A phenylalanine on a loop is the most distinctive residue of this site, offering a flat aromatic ring beside a helical surface. The target is a tetratricopeptide repeat protein from Enterobacteriaceae, possibly one domain of it, and the binder is a 72-residue, three-helix minibinder. All structures and outcomes here are computed, and none has been tested by experiment.

Target sequence: MRLLFFLFIISATSCVSQPTNIDLATETNADDLYTIANMYSSGFGAPKDIGTAFKLYEKAARLGNVDAQLAVGDFYYDGTEVQRSYSKARYWYEKSARGGNAISQSNLGYMYLNGEGVSVDNKTARFWFELAVKQGDPAAEYFLGVMYLDGKGVEKNEQKARLLFQKSCTGGSSLACDKLNNRN

Starting binder: MEEESDDEEDIDEEFREAKEEARLRKIYNSPLVKESMKIVMKKLREKGEDDITEEELKKLLWEEIQKRLRER

Modelled complex:
Amino acid sequence: MRLLFFLFIISATSCVSQPTNIDLATETNADDLYTIANMYSSGFGAPKDIGTAFKLYEKAARLGNVDAQLAVGDFYYDGTEVQRSYSKARYWYEKSARGGNAISQSNLGYMYLNGEGVSVDNKTARFWFELAVKQGDPAAEYFLGVMYLDGKGVEKNEQKARLLFQKSCTGGSSLACDKLNNRN
Amino acid sequence: MEEESDDEEDIDEEFREAKEEARLRKIYNSPLVKESMKIVMKKLREKGEDDITEEELKKLLWEEIQKRLRER
Repeated sequence: MRLLFFLFIISATSCVSQPTNIDLATETNADDLYTIANMYSSGFGAPKDIGTAFKLYEKAARLGNVDAQLAVGDFYYDGTEVQRSYSKARYWYEKSARGGNAISQSNLGYMYLNGEGVSVDNKTARFWFELAVKQGDPAAEYFLGVMYLDGKGVEKNEQKARLLFQKSCTGGSSLACDKLNNRN
Repeated sequence: MEEESDDEEDIDEEFREAKEEARLRKIYNSPLVKESMKIVMKKLREKGEDDITEEELKKLLWEEIQKRLRER
């Protein structure tokens, strides 16, 4: 009697722990899928479920949502819910970056600067950072500033580096602010 | 030079917190959630319920969103 009771409780708990009542197989609104994925990722109104969030991000990304493409890139970059793959991360970051996402442009620039999943390519890194800098991305401003400070892919230029660090600092990068203070 | 390792850890933590805050902002600002908020707030007003927690509101929003998606 007790053993059957425990098996029944375990079975009922397993059924409750699989919330498949969301029928998103027919959903084609990429922005709605992205919103729902964000809700699963943060635990908004339901328990956090990173695995479901990834599946929804992936669907939204395939449907062209630029922010979801960034998110899928991050999953492959970190190895969250999937085996880490810099080549797949770079693929999704590039789709997102071509769609105009400044964070993806900065991430892609970083991957070329550091040779993550590709050989180091300072010219390609500069290209992507410059696009993100045009959008005011503080991370890209910081890294392009470091490239000018060190002469990577550009002629060394401390004045240009300082201007980029100032923009990045004003945009909220404490690391860029520290670069300006250490130089003083 | 030794500051580079500490800087990398600080960058990761700073970006993680910013990502989480940005994600929540994107949820609340999405058209799907804004429209569901109007419906939920109307239902709460009709019942005279002004004393719900933020967690209860999120659950009501989640339930309303699920309902609307199934009806599409």

That phenylalanine is target F44, and binder L24, I27, Y28, K58 and L61 start out against it. Nearby, binder W62 lies on target I36, M39, Y40, G45 and A46, while the start of helix 1 reaches target L175. Each step mutates the baseline, the best design so far, and is compared with it.

## Step 1: position 58

Carrying K to F at position 58, the binder is predicted to be greatly impaired in binding. Both side chains pack from helix 3 against target F44. The pose shifts, bringing binder I11 onto target Y142 and F143. A ring beside a ring looks attractive, but lysine's flexibility or charge may matter more here.

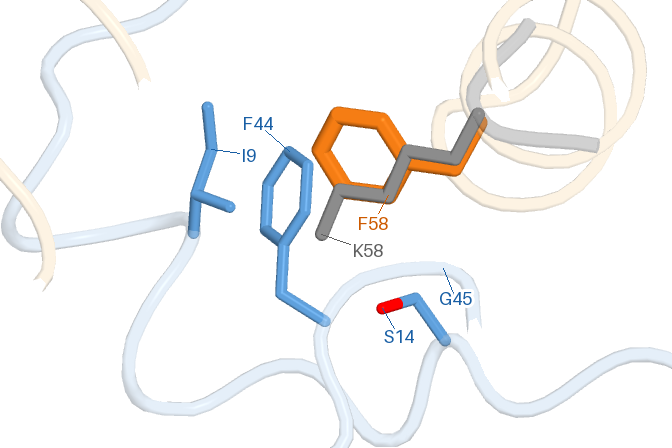
K to F at position 58 near target F44 and G45, with the old side chain gray, the new one orange and target residues blue. Dashes in these pictures mark polar contacts in a single prediction; the text goes by what most predictions agree on, which may be fewer bonds.

## Step 2: position 14

For the variant with E to Y at position 14, predicted affinity stays level. The glutamate, on helix 1, only grazes target G172, S173 and S174, and the tyrosine grazes G172. The pose shifts, but the ring finds little to lie against. The baseline stands.

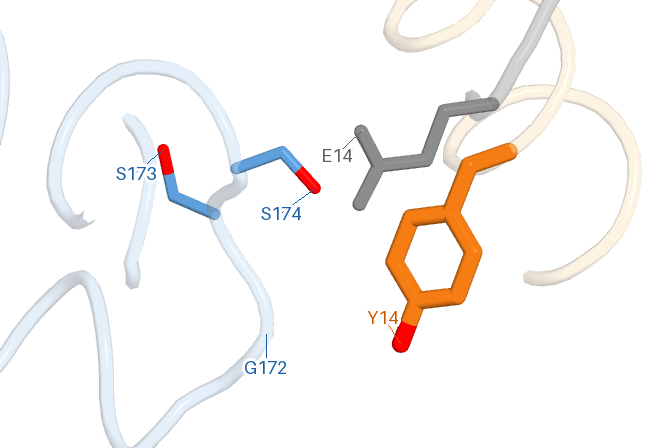
E to Y at position 14 near target G172, S173 and S174.

## Step 3: position 66

Were the binder to take on Q to E at position 66, the expected result would be a loss of binding. The glutamine, on helix 3, has no steady partner, and the glutamate merely brushes target T20 in a shifted pose. The added negative charge may be unwelcome, though the contacts give no clear cause.

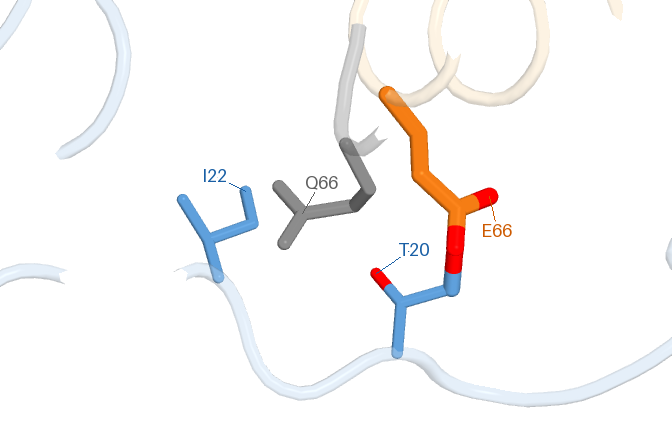
Q to E at position 66 near target T20 and I22.

## Step 4: position 3

E to K at position 3 is predicted to be indistinguishable from the baseline. Neither side chain, at the start of helix 1, keeps in touch with the target, which probably explains why reversing the charge matters little. The mutation is not kept.

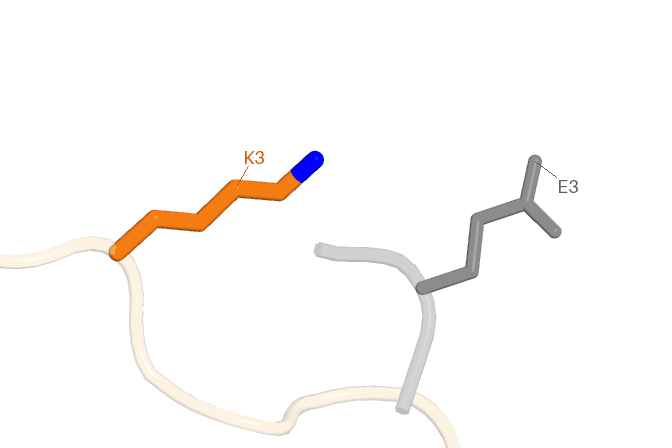
E to K at position 3, with the old binder laid onto the new pose and no target residue close enough to draw.

## Step 5: positions 3 and 61

The complex with E to M at position 3 and L to M at position 61 is modelled as much less tight than the baseline. Binder M3 just reaches target N114, and M61 packs on target F44 as the leucine did, in a shifted pose. Branched leucine may fit the ring better than flexible methionine, but neither mutation is tested alone.

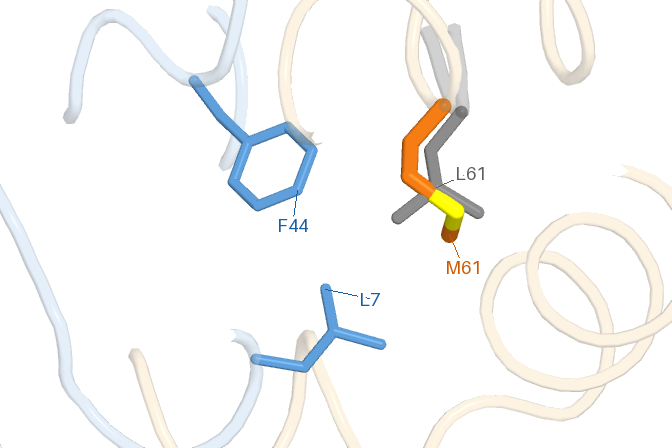
L to M at position 61 near target L7 and F44.

## Step 6: position 27

I to F at position 27 versus the baseline: much weaker, by prediction. The isoleucine, on helix 1, sits against target N38, M39 and F44. Phenylalanine keeps these partners and adds target T35, but the pose shifts and binder S30 loses its own contact with T35. The ring is probably too bulky for this space.

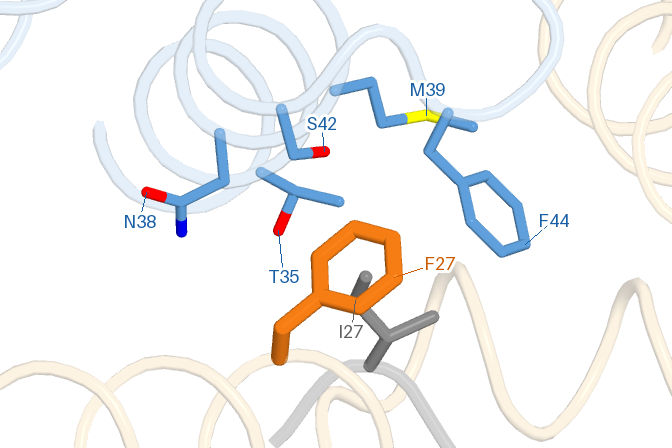
I to F at position 27 among target T35, N38, M39 and F44.

## Step 7: positions 7 and 19

With D to F at position 7 and K to Y at position 19, the binder is impaired in predicted binding. Both lie on helix 1. Binder D7 packs on target L175, whereas F7 only skims target Y142. Binder Y19 trades the lysine's salt bridge with target D74 for packing on target L70 and I103. The pose shifts, and either mutation could be responsible.

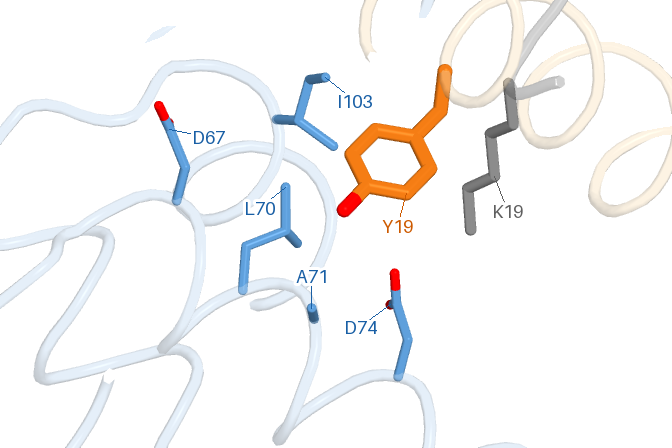
K to Y at position 19 near target L70, D74 and I103.

## Step 8: position 28

For the variant with Y to W at position 28, predicted affinity rises. Both rings pack from the end of helix 1 on target F44, and the broader indole plausibly covers it better. The pose shifts, setting binder D10 on target L175 and binder I11 on target Y142 and F143. Those I11 contacts also appear in steps 1, 3 and 5, so they alone do not explain the gain. This design becomes the baseline.

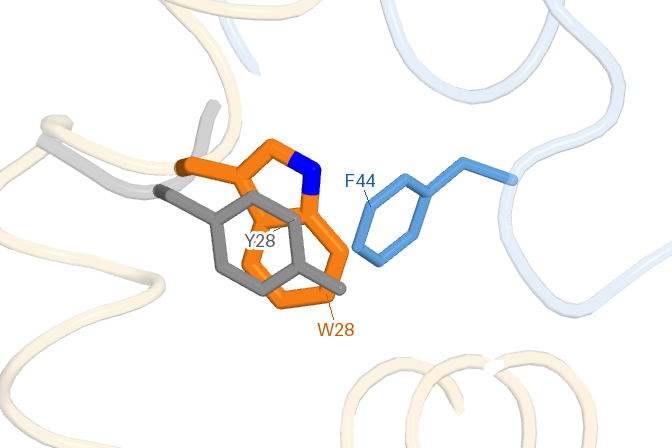
Y to W at position 28 beside target F44.

## Step 9: positions 7 and 30

Taking on D to R at position 7 and S to W at position 30 would bring a large predicted loss of binding. Position 7 touches the target only lightly before and after. Binder S30, in the loop after helix 1, rests on target T35; tryptophan spreads over target D32, T35, I36 and M39 and hydrogen bonds to D32. As the pose shifts, binder L32 loses target D32 and I36, and binder I65 loses M39. The indole seems to displace its neighbours, though the arginine may contribute.

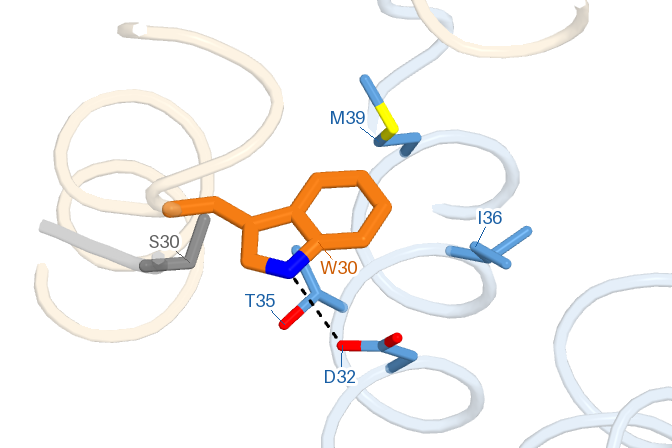
S to W at position 30 against target D32, T35, I36 and M39.

## Step 10: positions 33 and 59

The pair V to K at position 33 and K to F at position 59 is predicted to be far looser than the baseline. Beforehand, binder V33 on helix 2 lightly touches target T35 and M39, and binder K59 on helix 3 packs on target G45. The variant cannot be placed reliably, so its contacts are unknown. A charge near M39 might disturb the packing, but that is conjecture.

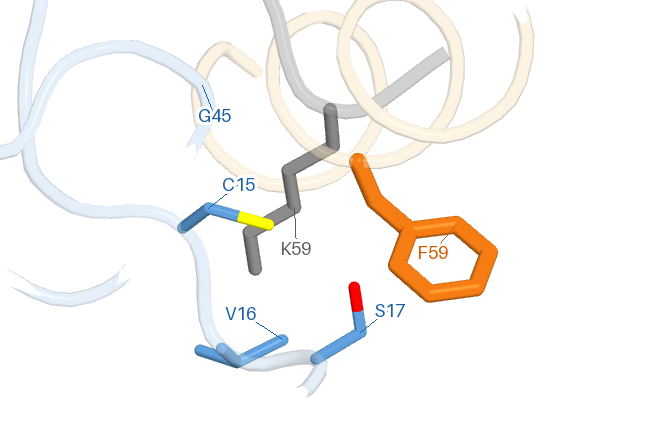
K to F at position 59, with target C15, V16, S17 and G45.

## Step 11: position 58

The complex with K to S at position 58 is computed to be much less tight than the baseline. Serine still meets target F44, but offers little of lysine's hydrocarbon length and none of its charge. Binder L32 also loses target I36. Taken with step 1, this suggests that merely touching F44 is not enough.

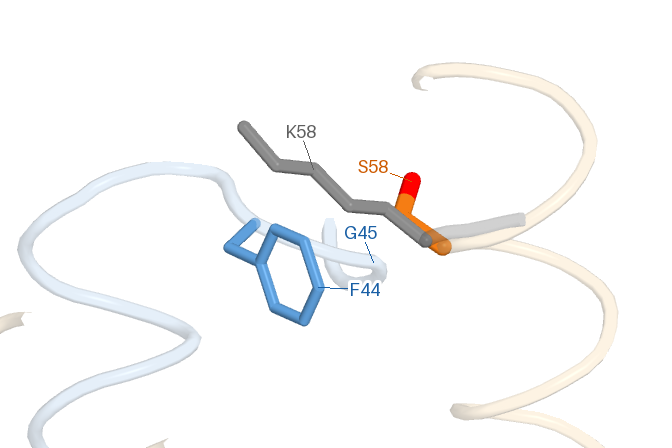
K to S at position 58 near target F44 and G45.

## Step 12: position 70

R to H at position 70 versus the baseline: equivalent in predicted binding. Neither side chain, near the end of helix 3, has a lasting contact with the target, so there is probably little to gain or lose. The baseline keeps its arginine.

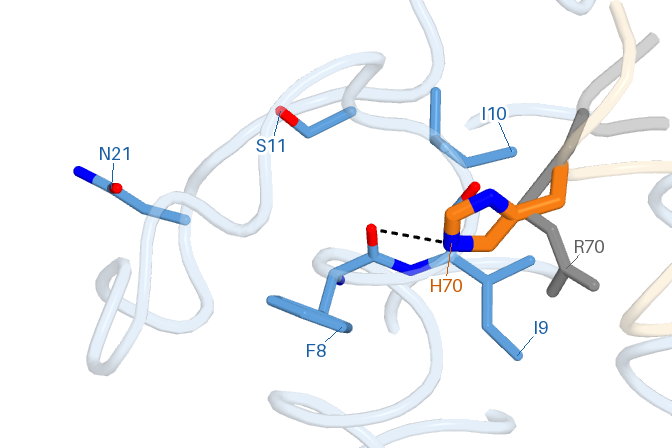
R to H at position 70, with target F8, I9, I10, S11 and N21.

## Step 13: positions 19 and 49

Carrying K to R at position 19 and E to I at position 49, the binder is improved in predicted binding. Binder R19 keeps the lysine's packing on target I103 but lacks its salt bridge with target D74. Position 49, in a loop, stays clear of the target. Binder E14 gains packing and a backbone hydrogen bond with target L175, and binder F15 reaches target G172, while binder K26 loses its packing on target Y34. Better seating of helix 1 may explain the gain, though neither mutation can be credited alone. Both enter the baseline.

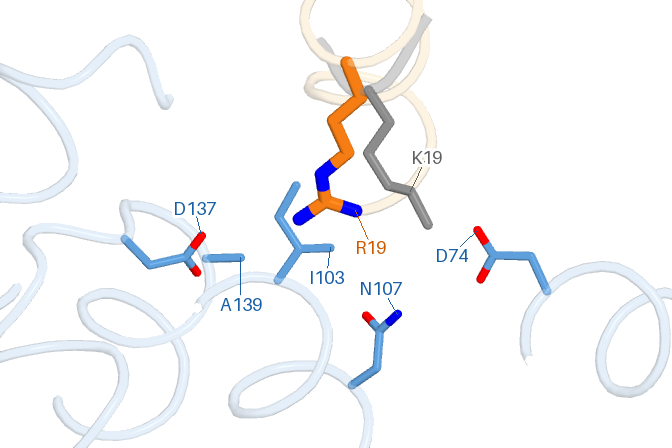
K to R at position 19 near target D74, I103 and N107.

## Step 14: position 58

For the variant with K to E at position 58, predicted affinity falls. Glutamate still packs on target F44, so the contacts do not explain the drop. Since aromatic, small and acidic replacements all lose ground, the position probably benefits from lysine's combination of reach and positive charge.

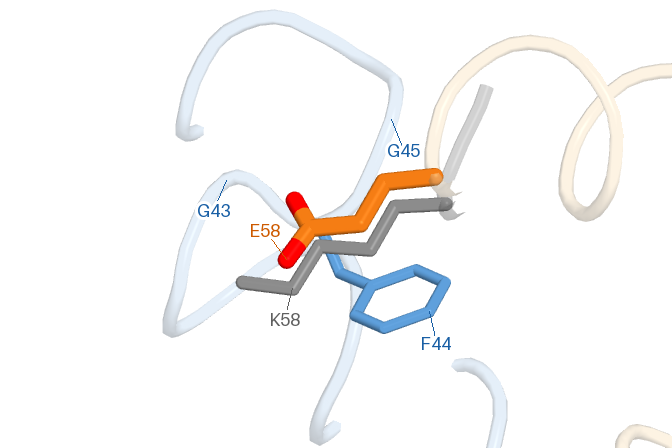
K to E at position 58 near target G43, F44 and G45.

## Step 15: position 66

Were the binder to take on Q to M at position 66, no change in binding would be expected. In this baseline the glutamine packs on target I22, and methionine does likewise, while binder W62 loses target I36. A neutral chain of similar length appears to serve equally well, unlike the glutamate of step 3. The glutamine stays.

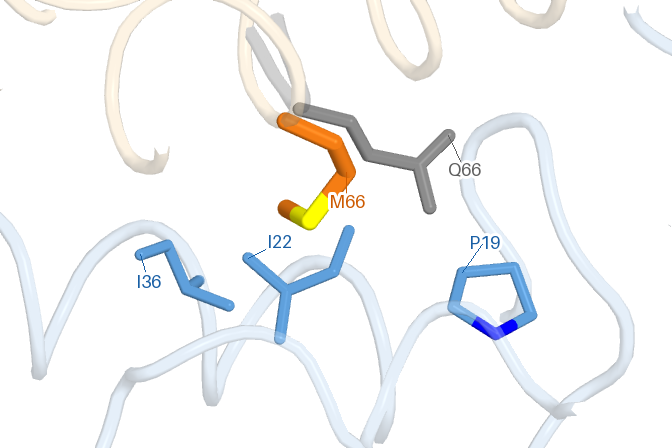
Q to M at position 66 near target P19, I22 and I36.

## Step 16: positions 11 and 22

The pair I to D at position 11 and A to G at position 22 is predicted to be looser than the baseline. Binder I11 packs on target A139, Y142, F143 and L175. Aspartate hydrogen bonds to Y142 but gives up A139 and puts a charge on a hydrophobic patch. In the shifted pose, binder F15 moves from target G172 to Y142 and F143. Position 22 has no steady partner, but glycine could destabilize helix 1, so either mutation may be costly.

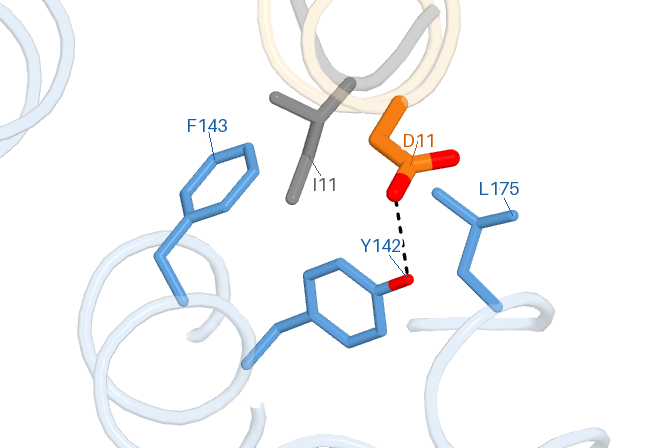
I to D at position 11 near target Y142, F143 and L175, with the old binder laid onto the new pose.

## Step 17: positions 58 and 66

The complex with K to E at position 58 and Q to M at position 66 is modelled as less tight than the baseline. Binder E58 stays on target F44, while M66 leaves target I22 and only brushes target I36, which binder W62 loses. Steps 14 and 15 separate these mutations and point to the glutamate as the likely cause.

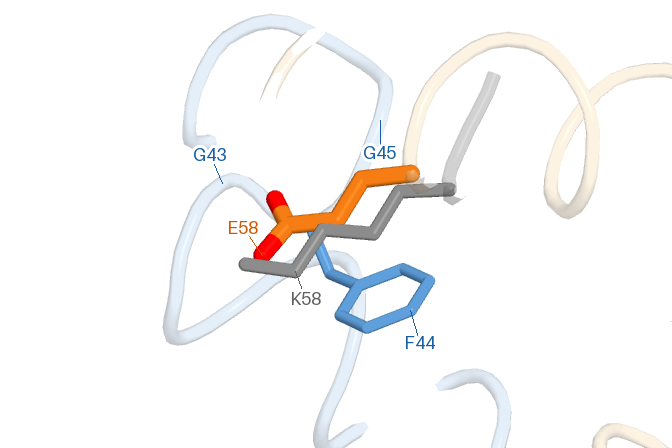
K to E at position 58 beside target G43, F44 and G45.

## Step 18: positions 11 and 62

I to D at position 11 with W to F at position 62, versus the baseline: weaker in predicted binding. Binder D11 repeats its contacts from step 16, and the pose shifts, pulling binder E14 off target S173 and S174. The smaller ring of binder F62 keeps target M39, Y40, G45 and A46 but no longer reaches target I22 or I36. Both mutations give up hydrophobic contact, and their shares cannot be separated.

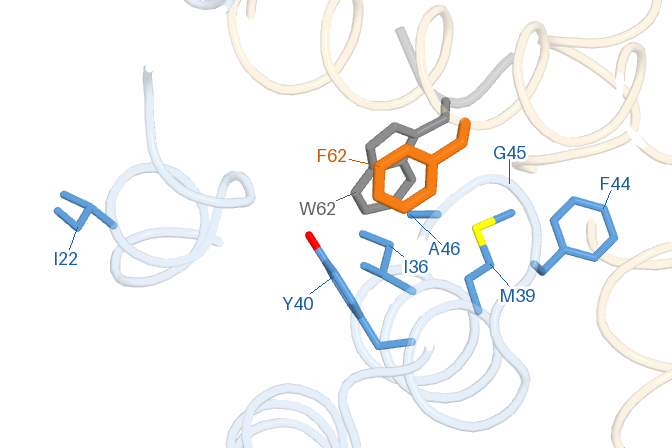
W to F at position 62 among target I22, I36, M39, Y40, G45 and A46.

## What the target wants

The best design comes from step 13 and is predicted to bind better than the start, with a confidently modelled interface. It carries K to R at position 19, Y to W at position 28 and E to I at position 49.

Final binder: MEEESDDEEDIDEEFREAREEARLRKIWNSPLVKESMKIVMKKLREKGIDDITEEELKKLLWEEIQKRLRER

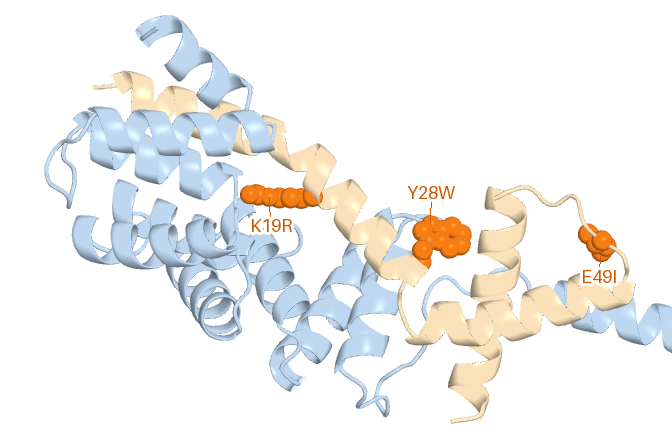
The whole final complex, with the target pale blue, the binder pale orange and the side chains that differ from the start as orange spheres.

Around target F44, the predictions favor a broad aromatic at binder position 28, isoleucine over phenylalanine at 27 and lysine at 58. Evidence from paired mutations also supports leucine at 61, a small residue at 30 and tryptophan at 62, which spans target I22, I36, M39 and Y40.

Along helix 1, they lean toward a hydrophobic residue at 11 for target A139, Y142, F143 and L175. The best design also has binder E14 hydrogen bonding to target S173, S174 and L175, and binder R19 lying on target I103. Salt bridges join binder K26 to target D67 and binder R72 to target E27 and D32, though these are never varied. Positions 3 and 70 look tolerant, and 66 accepts glutamine or methionine.

The predictions discourage acids at 58 and 66, probably at 11 too, and extra bulk where the binder already covers target T35 to M39. There, a side chain can gain contacts of its own while its neighbours lose theirs.